# A nanobody on the helical face of ribosome-binding factor A

The nanobody covered a largely helical surface of bacterial ribosome-binding factor A, where charged and polar side chains lay among small hydrophobic patches. All structures and binding outcomes described here came from computational prediction, not from experiment.

Target sequence: MRPRTSGGQRPTRVAELLRQCLAEIFLNRCANPRLQSLTITDVVMSPDLKQARISYLVRGGGDPGQLGEDLRRAQGFIKQEVARAHILRVMPEIIFVADQGLEQTQRLAQLLDQVRGDAEEG

Starting nanobody: EVQLVESGGGLVRAGGSLRLSCAASLRLDYDTFFGAGWFRQDPGKEREFVAAIGSILGSTSYPDSVKGRFTISKDNARNAVYLQMNNLKPEDTAVYYCAVARRFTRALEDYVYWGQGTQVTVSS

Folding the sequences together gives this model.
């Protein structure tokens, strides 16, 4: 596959590899059942590759606060497993962010409906 | 386009072994497909997850019903995925399908390309 010429391809490629690596780690290498059930929704690398932002959801409506704490405690283990994959030259800061996508999507949809409804009615 | 062809199925007595092979007719793009797996299906039922393997760490996953008896492996040079099935039981009788996904996954809906299937029959 020929690489694309967009300015973000290297961070985008690293994000893709990290996403796939984390999927293997969480599904198969973590003993904690809460970590095994989380779904990664997005991975974004900073342009300098020093930071990775990992968005995640909890299937079945689990406690995002508890899962956040589990991830914080597992940071060292996760970084060790990522290092074994040899996909990174330098280990970034890994930041896990709970994806509030459904709630945010509903809020955005409400705002868009307000704007569109006002324009059409008013 | 990716075409997958299973082989190695057949009739075997309970307690026996079979090794299924899955070969791609075109080279798999491992930069795009980071997972491969095996599923099985009885007529009139949903496909059941049997095994998965990831390309980044070589992770494997199995349901309890086959864990310890079945082993998934891959050979990147031959563009092939295998399922070694030991200590076979009559309940393992099914059509077995190999498949590839864009990630390491157990979820049926994540698999993109599928083989045509190979029959495994385990007699008691």
């Amino acid at each position: 596959m020929r690489p694309r010429t967009s300015g973000g391809q290297r961070p985008t490629r690293v994000a893709e590899l990290l996403r796939q690596c984390l999927a293997e780690i969480f599904l198969n290498r973590c003993a904690n059942p809460r970590l095994q059930s989380l779904t990664i929704t997005d991975v974004v690398m900073s342009p300098d590759l020093k930071q990775a932002r990992i968005s995640y959801l909890v299937r079945g409506g689990g406690d995002p606060g508890q899962l956040g704490e589990d991830l914080r405690r597992a940071q060292g283990f996760i970084k060790q497993e990522v290092a074994r994959a040899h996909i990174l030259r330098v280990m970034p800061e890994i930041i896990f962010v709970a994806d509030q996508g459904l709630e945010q999507t509903q809020r955005l949809a409400q705002l868009l409906d307000q704007v569109r409804g006002d324009a059409e009615e008013g | 386009e990716v075409q997958l062809v299973e082989s190695g199925g057949g009739l075997v007595r309970a307690g026996g072994s079979l090794r299924l092979s899955c070969a791609a007719s075109l080279r798999l793009d491992y930069d795009t497909f980071f997972g491969a797996g095996w599923f099985r299906q009885d007529p009139g039922k949903e496909r059941e997850f049997v095994a998965a393997i990831g390309s980044i760490l070589g992770s494997t996953s199995y349901p309890d019903s086959v864990k310890g008896r079945f082993t998934i492996s891959k050979d990147n040079a031959r563009n092939a995925v295998y399922l070694q099935m030991n200590n076979l039981k009559p309940e393992d009788t099914a059509v077995y399908y190999c498949a590839v996904a864009r990630r390491f996954t157990r979820a049926l809906e994540d698999y993109v390309y599928w083989g045509q299937g190979t029959q495994v029959t385990v007699s008691s």

Residues are numbered sequentially along each chain, not by an antibody scheme. At the start, the binder's CDR1 lay against target Arg13, Glu16, Leu17 and Gln20. CDR2 wrapped around target Glu24 and reached Arg84 and Ala85, while CDR3 covered the stretch from Gln20 to Asn28. Every edit was in the binder, and each mutant was made from, and compared with, the best design so far.

## CDR3 and CDR2 around target Glu24

Mutant 1 carried F104Y in CDR3, where the phenylalanine had rested against target Glu24, Leu27 and Asn28. The edit was predicted to stabilize the complex and was carried forward. Tyrosine kept those contacts and added a hydrogen bond to Asn28, although binder Leu57 lost touch with target Arg29. The hydroxyl probably suited a site that offered a ring both a hydrophobic neighbour and a polar partner.

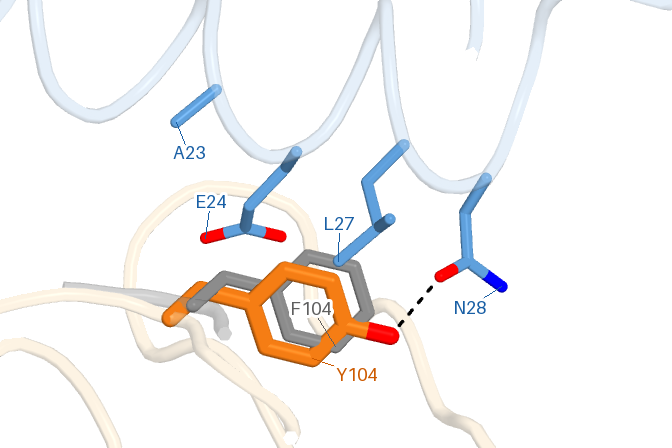
F104Y beside target Ala23, Glu24, Leu27 and Asn28, with the old side chain in gray, the new one in orange and target residues in blue. Each close-up shows one of several predicted models, with close polar atoms joined by dashes; the discussion ignores those that don't recur across predictions.

Mutant 2 combined R103Y and Y104W. Binder Arg103 had only grazed target Gln20, whereas Tyr104 held the site just described. The pair was predicted to be strongly deleterious, and no reliable binding arrangement emerged. Tryptophan may have been too bulky for the tyrosine's place, but the new ring at 103 could also have been responsible.

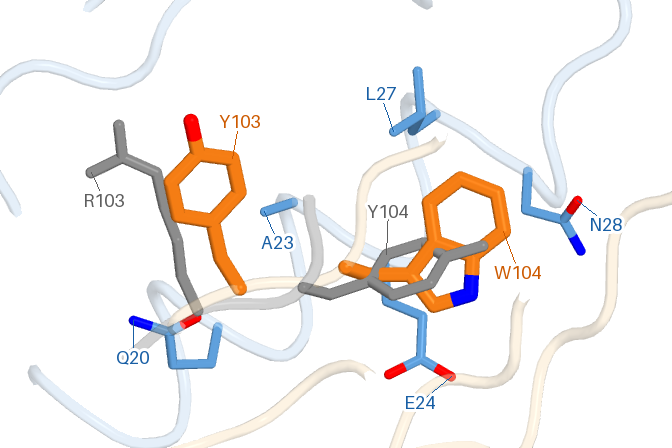
R103Y and Y104W with target Gln20, Ala23, Glu24, Leu27 and Asn28.

Mutant 3 made I56L and S61A in CDR2. Ile56 had contacted target Gln20 and Cys21 and hydrogen-bonded to Glu24 through its backbone; Ser61 had brushed Asn28. This mutant came out behind in the prediction. Leucine kept the side-chain contacts and alanine still brushed Asn28, but binder positions 55 and 56 both lost their backbone bonds to Glu24. Different branching at 56 may have nudged the loop, though neither edit was tested alone.

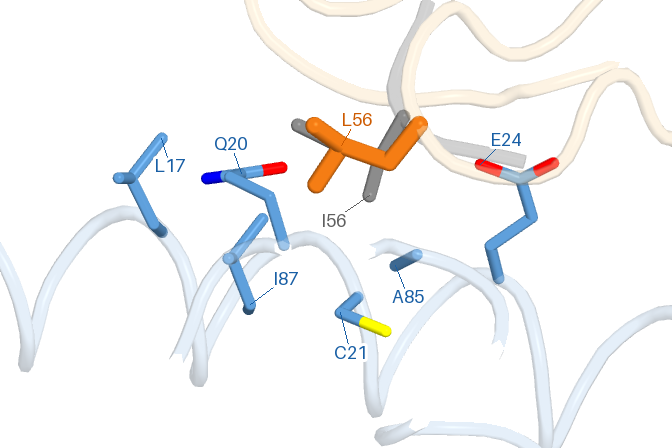
I56L near target Gln20, Cys21, Glu24 and Ala85.

Mutant 4 paired L57Q with Y104V. Binder Leu57 had nestled among target Cys21, Glu24, Ile25, Arg84 and Ala85, and Tyr104 had covered Leu27 and bonded to Asn28. The result was a large predicted loss, with the binder's placement left uncertain. One edit put an amide into a partly hydrophobic hollow and the other removed a ring, so either could have done the damage.

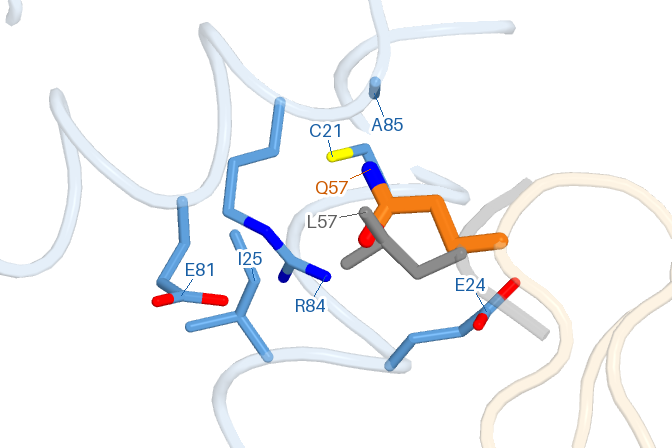
L57Q with target Cys21, Glu24, Ile25, Arg84 and Ala85.

## CDR1 and its surroundings

Mutant 5 introduced F34Y and G35R. Binder Phe34 had lain against target Glu16, Leu17 and Gln20, while Gly35 had no steady contact. Together the edits were predicted to be beneficial, and both were kept alongside Tyr104.

Tyr34 touched only Gln20, but Arg35 formed a salt bridge with Glu121 in the target's acidic C-terminal tail. Binder Tyr104 gained contact with Ala23 and a backbone hydrogen bond to Gln20, and Leu57 regained Arg29, while Ser55 and Thr60 lost backbone bonds to the target. A second attachment point on the tail was a plausible reason, though this mutant could not separate the two edits.

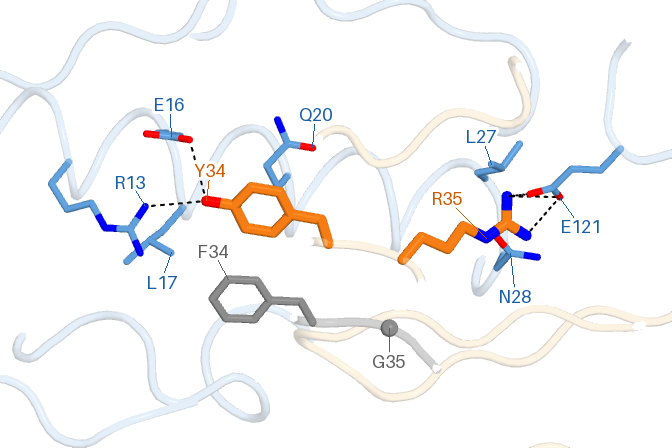
F34Y and G35R with target Glu16, Leu17, Gln20 and Glu121.

Mutant 6 applied Y34F and Y104F, removing the hydroxyls from the ring at target Gln20 and the ring bonded to Gln20 and Asn28. It was predicted to destabilize the complex severely. The binder shifted: Phe34 had no steady partner, Phe104 lost its hydrogen bonds and Ala23, and Leu57 slipped away from target Ile25 and Arg84. Some CDR2 backbone bonds returned, but apparently could not offset the disturbance.

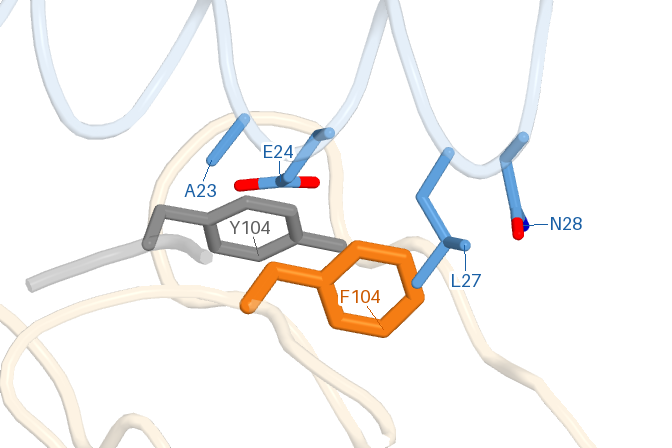
Y104F beside target Ala23, Glu24, Leu27 and Asn28.

Mutant 7 made D29S and T32R, at CDR1 positions with no steady target contact. The pair was predicted to be neutral and was not retained. Neither new side chain found a partner, so the added positive charge probably had little to act on. A new hydrogen bond from binder Ser61 to target Asn28 brought no evident benefit.

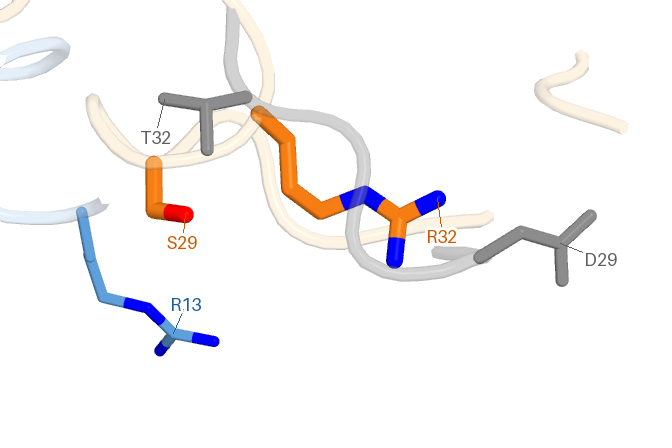
D29S and T32R with target Arg13.

## The CDR2 tip and the flanking loops

Mutant 8 carried L57K alone. The leucine now sat among target Glu24, Ile25, Arg29, Arg84 and Ala85, with its backbone bonded to Glu24. Lysine came out far behind in the prediction, and the binder could not be placed with confidence. Despite the nearby glutamate, this hollow probably favored a nonpolar side chain, and its flanking arginines would be expected to repel another positive charge.

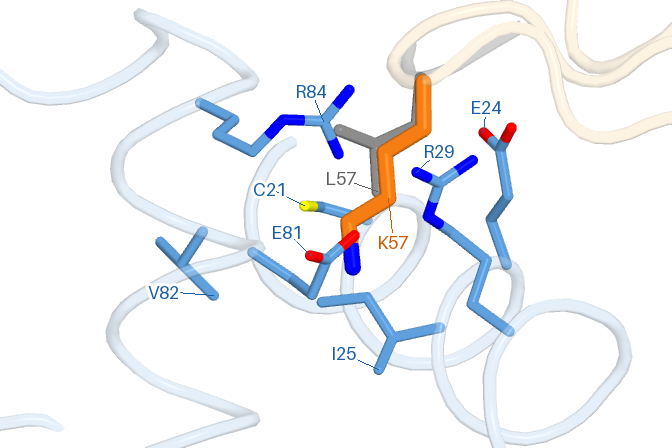
L57K with target Glu24, Ile25, Arg29 and Arg84.

Mutant 9 combined T32R with R106V. Binder Thr32 had no steady contact; Arg106 in CDR3 lay against target Glu121 and shared a backbone-to-backbone hydrogen bond with it. There was no clear predicted gain or loss, and the edits were dropped. Arg32 remained unengaged, and Val106 only skimmed target Ala119 and Glu120. The rest of the hold on the tail may have been sufficient.

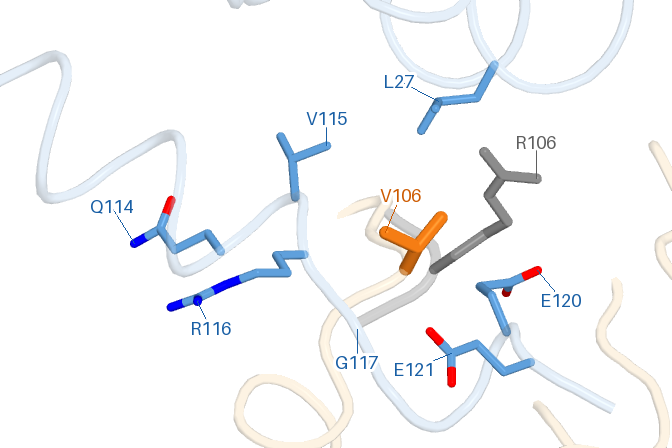
R106V with target Leu27, Glu120 and Glu121.

Mutant 10 made T105Y and Y111N in CDR3. Thr105 had been at the very edge of contact with target Glu121, while Tyr111 leaned against that residue and hydrogen-bonded to it. The prediction showed a large loss and gave no dependable arrangement. Asparagine may have been too short to replace the tyrosine, or a ring at 105 may have crowded the loop.

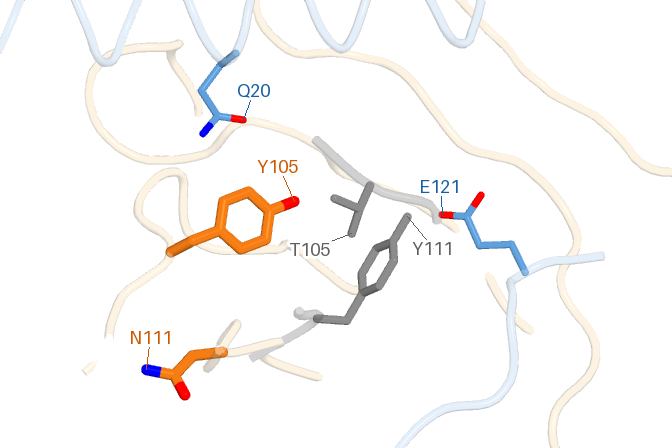
T105Y and Y111N with target Gln20 and Glu121.

Mutant 11 isolated T32R, again replacing a threonine with no steady partner. It was predicted to be neutral and was set aside. This time binder Arg32 lay near the like-charged target Arg13, while Tyr34 picked up Glu16 and Ser61 bonded to Asn28. Any repulsion seemed minor, perhaps because an arginine at the rim could turn toward solvent.

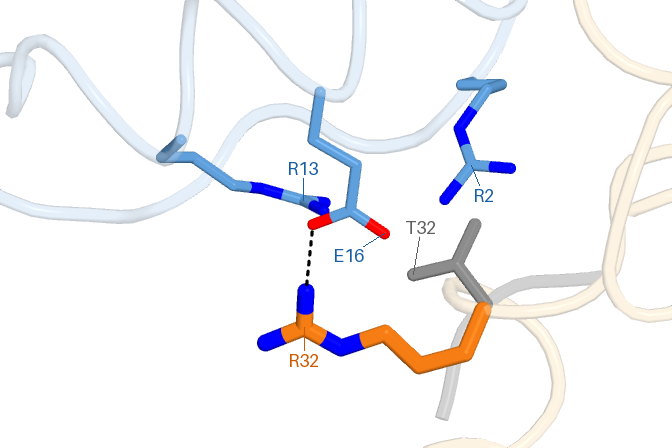
T32R with target Arg2, Arg13 and Glu16.

Mutant 12 brought I56V and G58S to either side of Leu57. Ile56 had contacted target Gln20, Cys21 and Ala85, and both old residues bonded to Glu24 through the backbone. The combination was predicted to be strongly deleterious. Those bonds survived, but valine no longer reached Ala85, and binder Tyr104 lost its bond to Gln20; new bonds appeared from Leu57 to Arg29 and Ser61 to Asn28. These modest changes did not explain so large a loss. The turn may have needed glycine's backbone freedom.

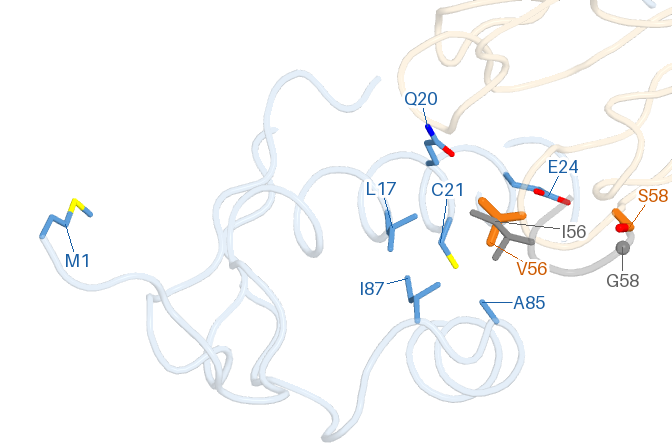
I56V and G58S near target Gln20, Cys21, Glu24 and Ala85.

Mutant 13 tested R106V alone, removing the arginine that lay along target Glu121. It came out about level in the prediction and was not kept. Valine lost the backbone bond to Glu121 and made only glancing contact with target Leu27. As in mutant 9, the contacts at 106 appeared dispensable.

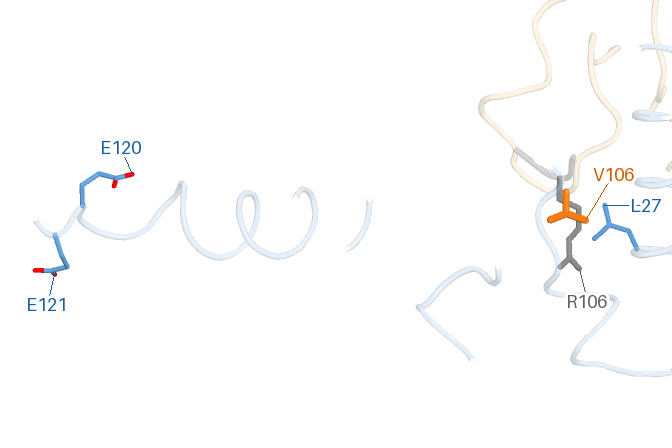
R106V with target Leu27, Glu120 and Glu121.

## Aromatic positions on the helix and tail

Mutant 14 carried Y104F alone. The tyrosine had covered target Ala23, Glu24, Leu27 and Asn28, with hydrogen bonds to Gln20 and Asn28. Its replacement was predicted to destabilize the complex. Phenylalanine lost those bonds and Ala23, the binder shifted, and CDR2 lost contacts with target Arg29. In agreement with mutant 1, the hydroxyl seemed to help seat the binder.

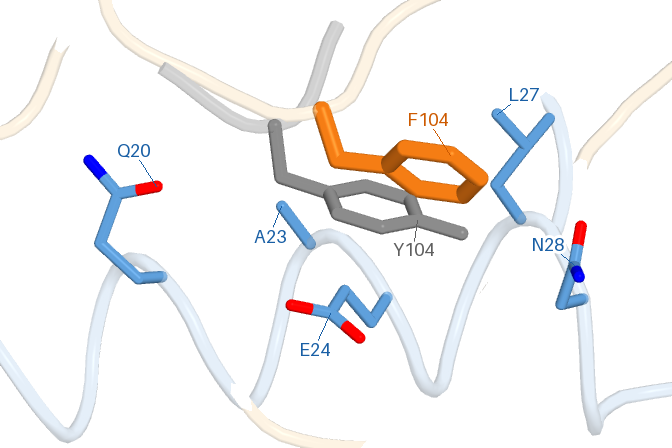
Y104F beside target Gln20, Ala23, Glu24, Leu27 and Asn28.

Mutant 15 replaced the same tyrosine, with its ring over target Leu27 and its bond to Asn28, by the edit Y104L. A large predicted loss followed, and no trustworthy placement was found. Since leucine fared worse than phenylalanine had, the site probably needed a broad, flat ring as well as a hydroxyl; hydrophobicity alone was not enough.

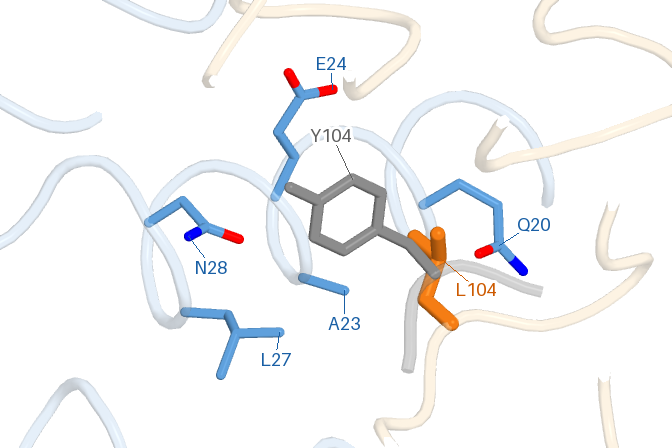
Y104L with target Gln20, Ala23, Glu24, Leu27 and Asn28.

Mutant 16 joined Y34Q and L57H. Binder Tyr34 had rested on target Gln20, and Leu57 had filled the hollow by Ile25 and Ala85. The pair came out far behind in the prediction, without a settled binding arrangement. A polar histidine at 57 fitted the pattern seen with glutamine and lysine, though losing the ring at 34 may also have contributed.

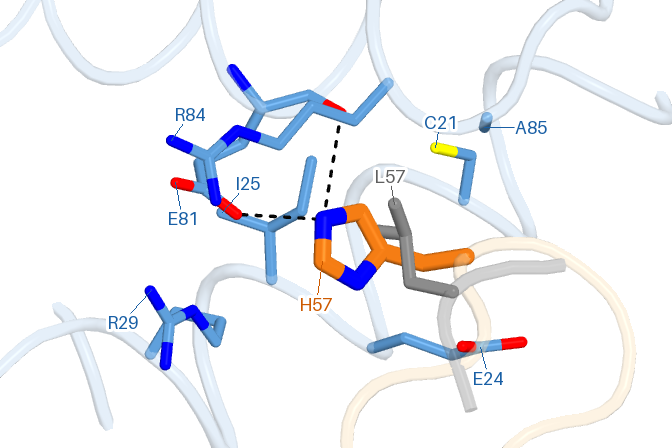
L57H with target Cys21, Glu24, Ile25, Arg29, Arg84 and Ala85.

Mutant 17 made Y34F alone, at the ring touching target Gln20. The edit was predicted to be neutral, so tyrosine stayed. Phenylalanine contacted both Leu17 and Gln20. The hydroxyl at 34 therefore seemed unnecessary while Tyr104 was present, which pointed to G35R as the main source of the predicted gain in mutant 5. It also suggested that Y104F drove the loss in mutant 6, although the pair fared worse than Y104F alone.

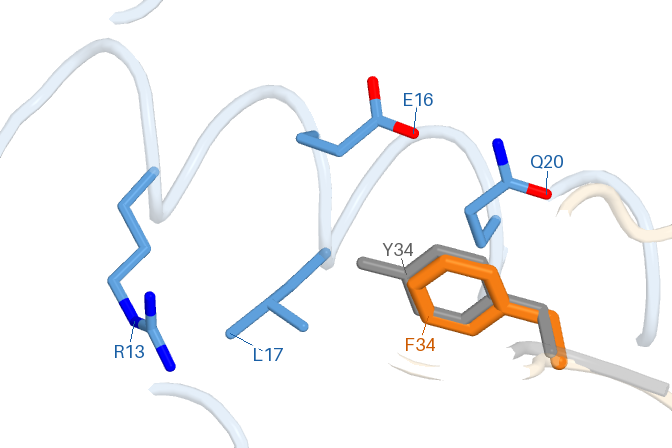
Y34F with target Arg13, Glu16, Leu17 and Gln20.

Mutant 18 carried Y111I, replacing the CDR3 tyrosine that touched and hydrogen-bonded to target Glu121. It was predicted to be deleterious. Isoleucine made no steady target contact, probably because it had neither the reach nor a donor for the glutamate. This was consistent with Y111N having contributed to the loss in mutant 10.

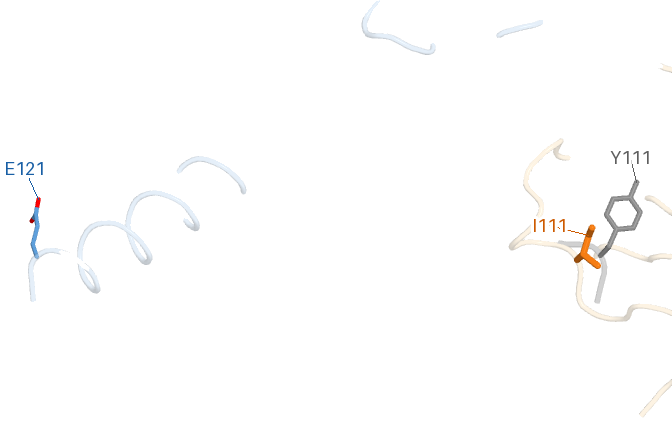
Y111I with target Glu121.

## The complex as a whole

The best design overall was mutant 5, carrying F34Y, G35R and F104Y. It came out far ahead of the starting nanobody in the prediction, with a confidently modelled interface.

Final nanobody: EVQLVESGGGLVRAGGSLRLSCAASLRLDYDTFYRAGWFRQDPGKEREFVAAIGSILGSTSYPDSVKGRFTISKDNARNAVYLQMNNLKPEDTAVYYCAVARRYTRALEDYVYWGQGTQVTVSS

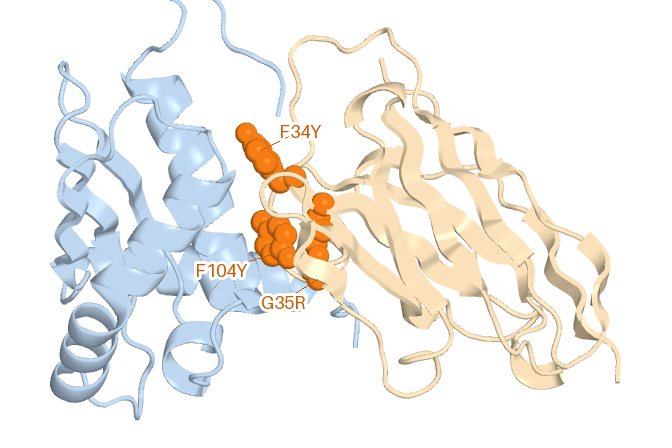
The whole final complex, with the target in pale blue, the binder in pale orange and the side chains that differ from the start as orange spheres.

## What this target wants from a binder

On the helical face, the predictions favored a CDR2 loop whose backbone, from binder Ile56 to Ser59, hydrogen-bonded to target Glu24. They favored leucine at binder position 57, in the hollow by target Ile25 and Ala85, and tyrosine at 104, covering target Leu27 and bonding to Asn28. Ile56 and Gly58 were best left alone, although they were only changed in paired edits. At binder position 34, phenylalanine and tyrosine served about equally.

At the acidic tail, the predictions favored a positive charge at binder position 35 and a long aromatic hydrogen-bond donor at 111, both directed at target Glu121. Chain ends are often mobile, so this attachment deserves some caution. Binder positions 29, 32 and 106 tolerated the changes tried but offered no predicted gain.

The predictions argued against lysine at 57, and probably other polar side chains there, against removing the hydroxyl or ring at 104, and against a shorter, nonpolar residue at 111.